# Editing a minibinder against a Sporosarcina DUF1033 protein

The target is a DUF1033 family protein from an unclassified Sporosarcina.

Target sequence: MYEVVYMKADFEPWWMFEEWREYSVTSKTFTDSQSMQEHLQQLIEEMLPQFDYYEHRKGCFHAFWSDSEKHYCEGCEGDSQIYHGIIVLFNDRPNLS

Starting binder: NYSAAEMRYRVKKHVAEFFGVSEEEAAARVRQGMEELADSPNFLQPDPESRARAREEARRWFRSVGVPEEEIEEFLDFIFQ

The two are predicted to dock like this:
């Protein structure tokens, strides 16, 4: 069972800090890799023009961000960067390559 | 308690002080160093040995940039829950 999670957080998706699912906005599950890959590709193509930066790691982590989208961080005495993330999971674990 | 952003902020302050560099340069070094830790082949692996190696890699990096020992363990606990 594959899952594609779209999340929004003040950290990149490849950290998978404890409670990272609290930042999930949407998710979709798939029984086969090809359907998952088609959905993932379409989602990436839709997101790429919306953000200034993109980075992909370990086959399953995608991060999109823009310098203009930040959130005030009291413990930082300033703003923190907001990341739009995609995580691809296989059987509830990151689909690492 | 605190967020990944707070941890990065505290590390940046240590880097700037330790190397005597600007806040902007310190932020760039923290960004690069932490990206390398997350990119480690040992990171997010399920086996205990890989997790221990990733934790040691991070500990060495935090030491190398001037983070005090008590804060290092705090940051490692946050990252490697």
């Amino acid at each position: 069972m594959y899952e594609v999670v779209y999340m929004k957080a003040d950290f990149e998706p490849w950290w998978m800090f404890e409670e990272w699912r609290e930042y999930s906005v949407t998710s979709k599950t798939f029984t086969d890799s090809q359907s998952m890959q088609e959905h993932l590709q379409q989602l990436i193509e839709e997101m790429l023009p919306q953000f200034d930066y993109y980075e992909h790691r370990k086959g399953c982590f995608h991060a999109f961000w823009s310098d203009s989208e930040k959130h005030y961080c009291e413990g930082c005495e300033g703003d923190s960067q907001i990341y739009h993330g995609i995580i691809v999971l296989f059987n509830d674990r990151p689909n690492l390559s | 308690n605190y967020s990944a952003a707070e941890m990065r902020y505290r590390v940046k302050k240590h880097v700037a002080e330790f190397f005597g560099v600007s806040e902007e340069e310190a932020a760039a070094r923290v960004r690069q160093g932490m990206e390398e830790l997350a990119d480690s082949p040992n990171f997010l692996q399920p086996d205990p040995e890989s997790r221990a190696r990733a934790r040691e890699e991070a500990r060495r990096w935090f030491r190398s940039v001037g983070v005090p020992e008590e804060e290092i363990e705090e940051f490692l606990d946050f990252i490697f829950q």

All structures and outcomes here come from a structure prediction model, and none has been tested experimentally.

## Helices 1 and 2 and the nearby loops

What does E35A/A38K/F43D/Q45M do to the starting template? In helix 2, E35 forms a salt bridge with target R57, and A38 rests on target W15. In the following loop, F43 also meets W15, while Q45 grazes target L96.

Prediction: The variant underperforms badly in silico, with no reliable binding pose. Two new charges beside a tryptophan and a lost salt bridge could each be responsible.

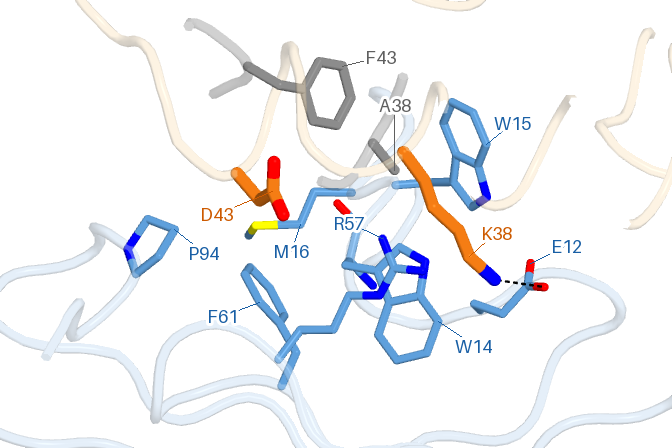
A38K and F43D near target W14, W15 and R57, with old side chains gray, new ones orange and target residues blue. In every panel, a dashed line is a polar contact in that particular model; the text counts only contacts that most of the models share.

How does R8P/Y9M/D39S/Q45N fare? In helix 1, R8 pairs with target E12, and Y9 touches target C76 and hydrogen-bonds to E77. Binder D39 and Q45 make only glancing contacts.

Prediction: Affinity is computed to be far lower, and the binder has no dependable placement. Proline may disrupt helix 1 as well as removing a salt bridge.

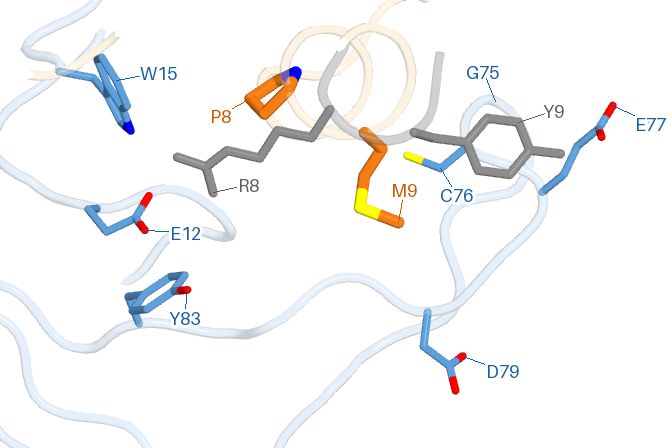
Y9M and R8P beside target E12, C76 and E77.

What about S3Y/M34F/A38V/F43E? Binder S3 brushes target D10 and C73, while the other three residues all contact target W15.

Prediction: This variant falls far below the template in silico, without a trustworthy pose. Changing three neighbors of W15 at once probably spoils their fit around its ring.

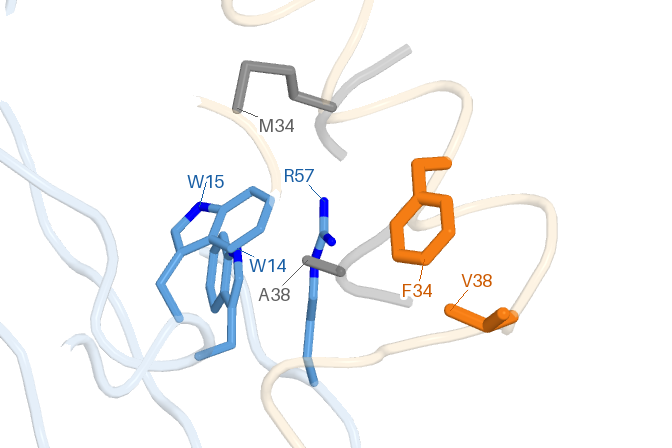
A38V and M34F near target W14, W15 and R57, with the variant overlaid on the earlier pose.

## Around the target's C76 and W15

What happens with Y9H/D39S? Binder Y9 contacts target C76 and E77, and D39 lies at the fringe of target R57 and K58.

Prediction: Computed affinity is about the same, and the template stays. H9 keeps the C76 contact and trades the E77 hydrogen bond for one to the C76 backbone, apparently an even exchange. S39 makes no lasting contact.

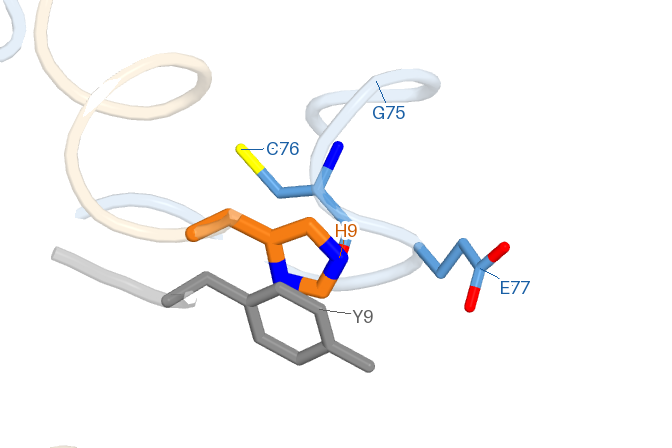
Y9H beside target G75, C76 and E77.

And Y9H/V21I/E56A/A58F? Y9 again sits against target C76 and E77, while binder V21, in a loop, and E56 and A58, in helix 3, have no regular target contact.

Prediction: The variant outperforms the template in silico and replaces it. H9 bonds as before, I21 and A56 stay off the interface, and F58 reaches target W15. That added aromatic contact is the likeliest benefit, though it is not tested alone.

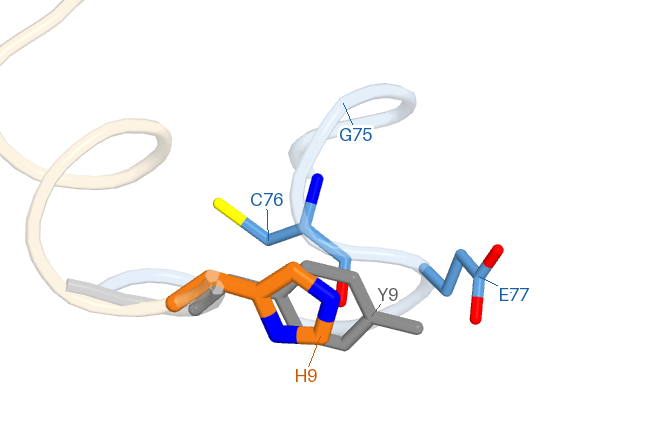
Y9H with target G75, C76 and E77.

Where does A5R/F43V/Q45E/F78M land? Binder A5 skims target D10, C73, C76 and S80, and Q45 skims L96. F43 lies on target W15 with a backbone hydrogen bond to K58, and F78, in helix 4, meets target F17.

Prediction: Modelled affinity drops sharply, and no convincing complex emerges. Two aromatic rings are gone, and arginine may crowd the space around position 5.

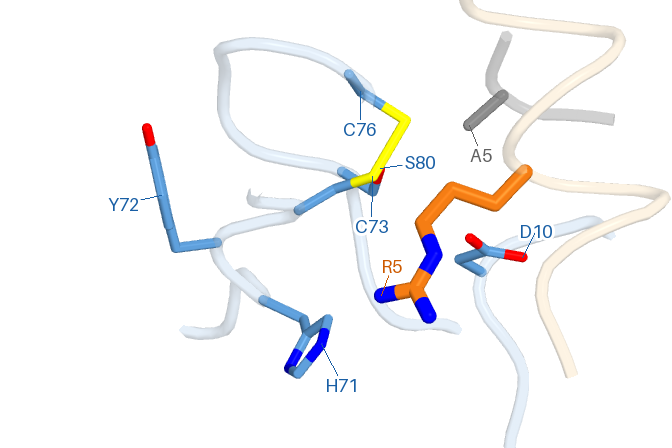
A5R among target D10, C73, C76 and S80.

What comes of A38E/Q45W? A38 touches target W15 and makes a backbone hydrogen bond to K58, while Q45 just reaches target L96.

Prediction: It underperforms heavily in silico, leaving the pose uncertain. Glutamate may be too large and polar for alanine's place, but the new tryptophan could also be responsible.

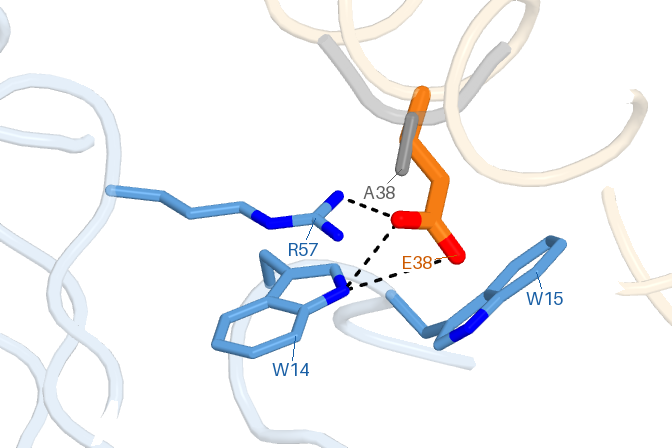
A38E near target W14, W15 and R57.

## The binder's loops and C-terminal end

What is the effect of P46E/I79P? Both are loop residues: P46 leans on target R93, and I79 now only grazes target F17.

Prediction: Computed affinity is higher, so both edits enter the template. E46 adds a salt bridge to R93, and P79 contacts target E18 with a backbone-to-backbone hydrogen bond. Binder E35 loses a backbone hydrogen bond to target R57, but also a potentially repulsive approach to target E12. Charge pairing and a stiffer tail may both help.

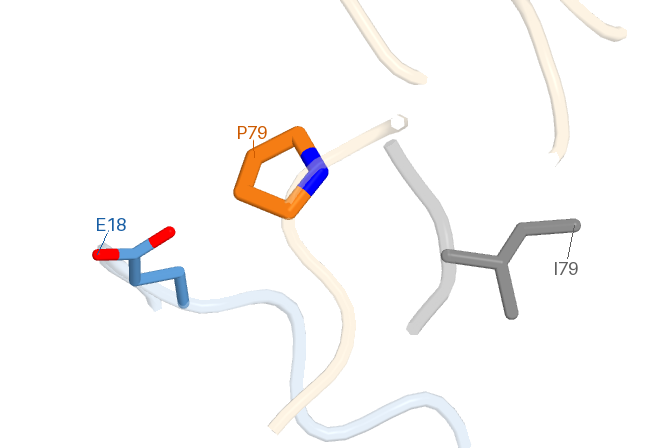
I79P beside target E18, with the old binder overlaid on the new pose.

How about R60E/F78W? Binder R60, in helix 3, has no steady partner on the target, and F78 rests against target F17.

Prediction: This pair outperforms the template in silico and is carried forward. W78 stays on F17, E60 remains off the interface, and binder E6 gains contact with target C73. The larger ring plausibly covers F17 better, although an indirect effect of E60 is possible.

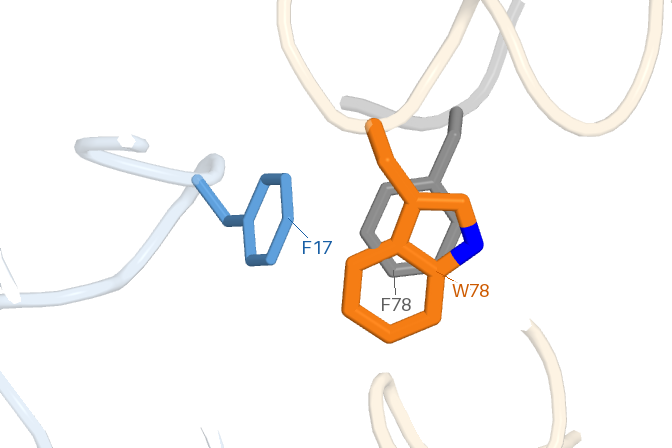
F78W against target F17.

What follows from F43L/Q81K? F43 contacts target W15 and K58, and the terminal Q81 lies against target E18.

Prediction: The modelled affinity is much lower. L43 still touches W15 but lacks the backbone hydrogen bond to K58, and K81 hardly reaches E18 despite its opposite charge. Contact with target R57 is gained at binder A38 and reduced at E35. Leucine may hold the loop less well than a flat ring does.

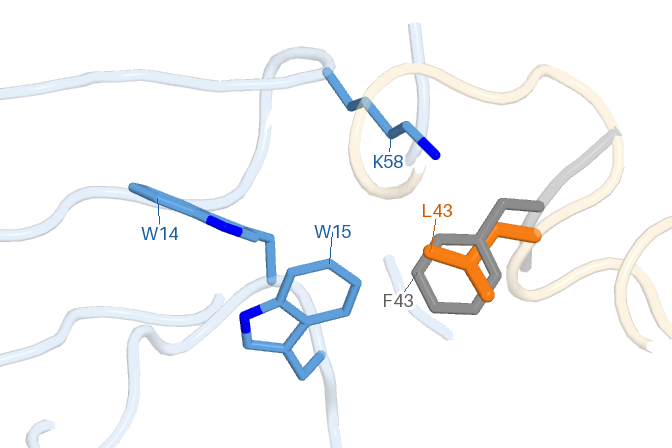
F43L near target W14, W15 and K58.

## The target's D10, R57 and R93

What does S3H/A5H/D39Q/Q45V bring? In this template, A5 sits against target D10, and D39 has a salt bridge to target R57. Binder S3 and Q45 touch the target only lightly.

Prediction: A large loss in silico, with no credible pose. Histidine may be too bulky at position 5, and glutamine cannot keep the charge pair.

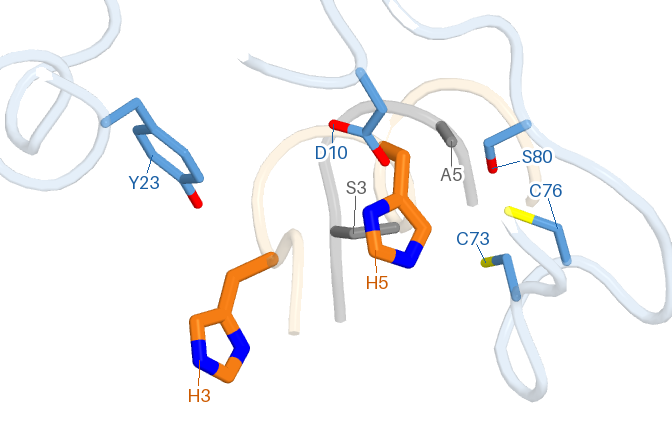
A5H and S3H near target D10, C73 and C76.

How does A38G/D39S/E46W/W78L compare? A38 nestles against target W14 and W15, D39 and E46 pair with target R57 and R93, and W78 covers target F17.

Prediction: The variant underperforms by a wide margin in silico and finds no reliable placement. Losing two salt bridges while trimming two nonpolar contacts probably adds up, and glycine may loosen helix 2.

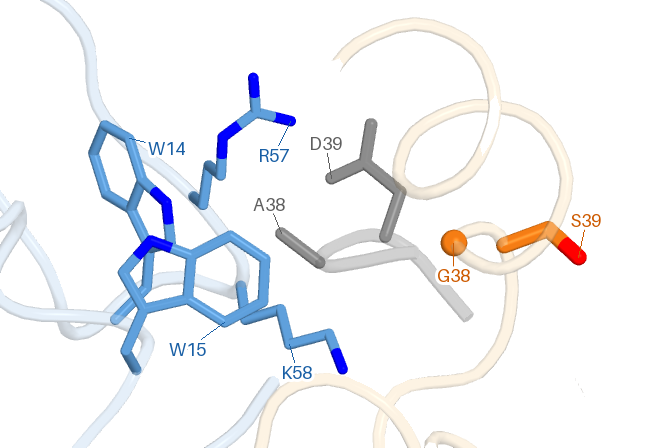
A38G and D39S near target W14, W15, R57 and K58, with the variant overlaid on the earlier pose.

What about Q45W/P79L? Q45 brushes target L96, and P79 now rests on target F17.

Prediction: Expected affinity is far lower, and the pose is unresolved. Leucine may relax the tail. Every variant that changes Q45 also fares badly, always alongside other edits, and its faint contact does not explain that pattern.

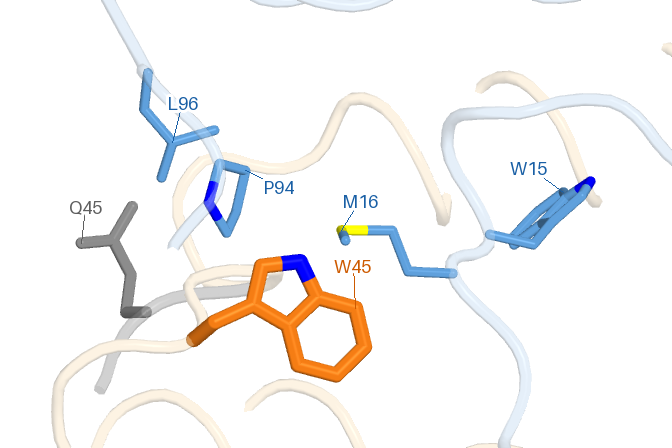
Q45W near target W15, M16 and L96, with the variant overlaid on the earlier pose.

## The target's G75 region and aromatic surface

What happens with E6A/M34Q? In helix 1, E6 touches target C73 and G75 and hydrogen-bonds to the G75 backbone. M34 lies on target W15.

Prediction: Modelled affinity is lower. A6 keeps only the G75 contact, without the hydrogen bond, and Q34 still meets W15. The lost bond and a more polar neighbor for the tryptophan may both cost something.

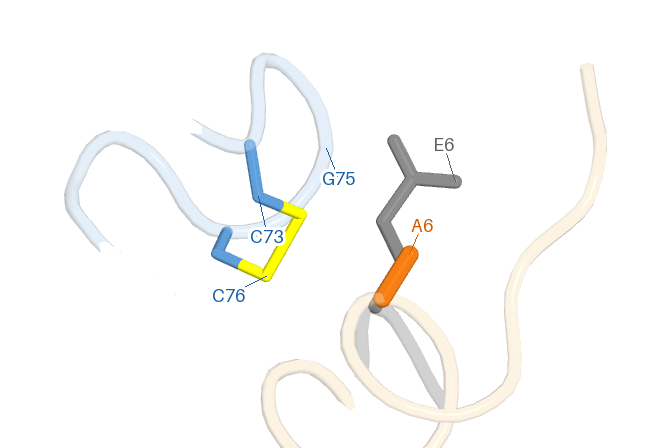
E6A beside target C73, G75 and C76.

And M7Q/M34E/F43L/E46V? Binder M7 skims target F17, M34 and F43 contact target W15, and E46 pairs with target R93.

Prediction: In silico it underperforms severely, with no dependable complex. A charge next to W15, a missing ring and a broken salt bridge are all plausible causes.

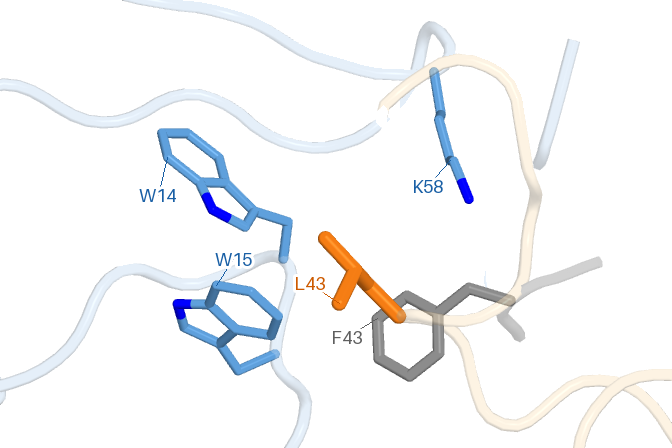
F43L near target W14, W15 and K58, with the variant overlaid on the earlier pose.

How does E6D/M34T fare? E6 reaches target C73 and the G75 backbone, while M34 contacts target W15.

Prediction: Computed affinity falls a long way. D6 only grazes target G75 and C76, T34 still touches W15, and binder A5 loses its hold on target D10. Keeping the charge at position 6 may not make up for lost reach, and both new residues tend to suit helices less well.

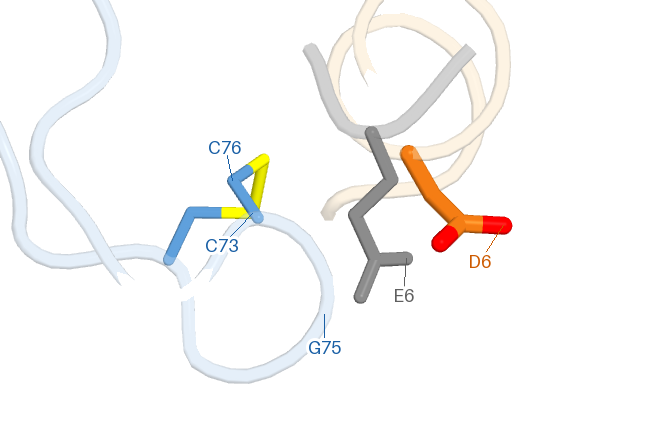
D6, from the edit E6D, near target C73, G75 and C76.

What does H9F/W78L do? H9 touches target C76 and hydrogen-bonds to its backbone, and W78 sits on target F17.

Prediction: The variant underperforms the template in silico. F9 contacts target C76 and E77, but its ring cannot make the hydrogen bond. L78 keeps F17 and adds a backbone bond to target E18. Binder A5 and E6 lose contact with target D10 and C73, respectively, suggesting that helix 1 sits less snugly.

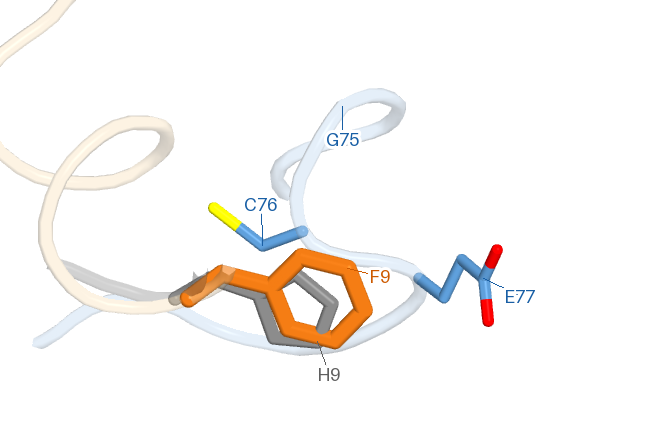
H9F beside target G75, C76 and E77.

What comes of E46W/P79F? E46 forms a salt bridge with target R93, and P79 lies against target F17.

Prediction: Affinity is expected to be much lower, and no pose is convincing. The large rings probably cannot replace the charge pair and proline's backbone restraint.

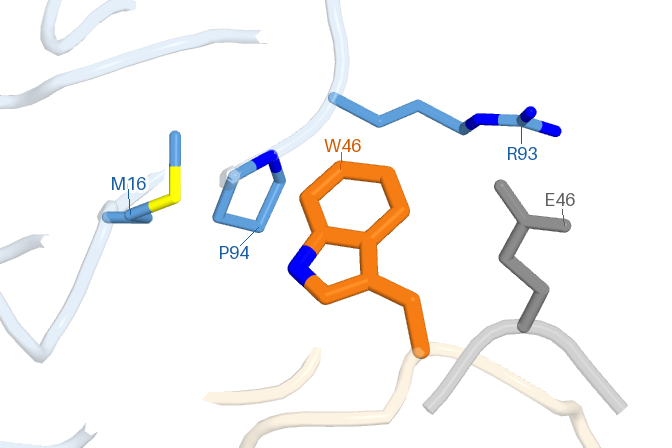
E46W near target M16, R93 and P94, with the variant overlaid on the earlier pose.

## What this target wants from a binder

The best design carries Y9H/V21I/P46E/E56A/A58F/R60E/F78W/I79P. It far outperforms the starting binder in silico and has a confidently predicted interface.

Final binder: NYSAAEMRHRVKKHVAEFFGISEEEAAARVRQGMEELADSPNFLQEDPESRARARAEFREWFRSVGVPEEEIEEFLDWPFQ

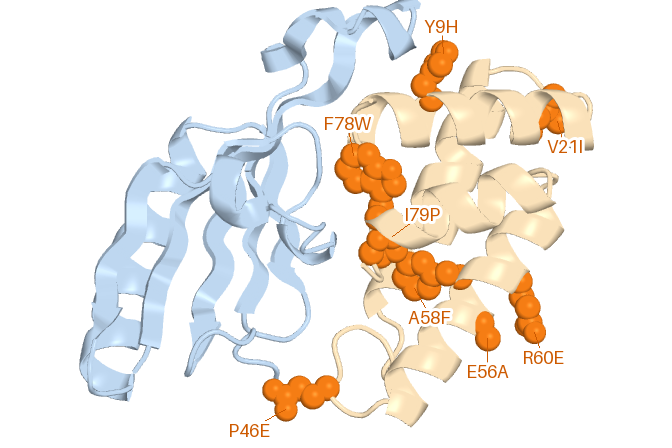
The final complex, with the target pale blue, the binder pale orange and side chains that differ from the start as orange spheres.

The predictions favor nonpolar cover for the target's aromatic residues. Target W15 is surrounded by binder M34, a small A38, and the rings of F43 and F58. Target F17 takes binder A4, W78 and P79, while binder L44 meets target M16 and F61.

Around these, the favored design matches charges: binder R8 with target E12, binder E35 and D39 with target R57, and binder E46 with target R93. Helix 1 appears to prefer a small residue at position 5, glutamate's reach at 6, and a hydrogen-bonding ring at 9 for the target's C73 to E77 stretch.

The predictions argue against polar or charged residues beside target W15, replacing binder A38, F43 or Q45, shortening E6, and putting bulky side chains at binder positions 5, 46 or 79. Because every variant combines edits, these preferences are inferred from patterns and remain uncertain for any single position.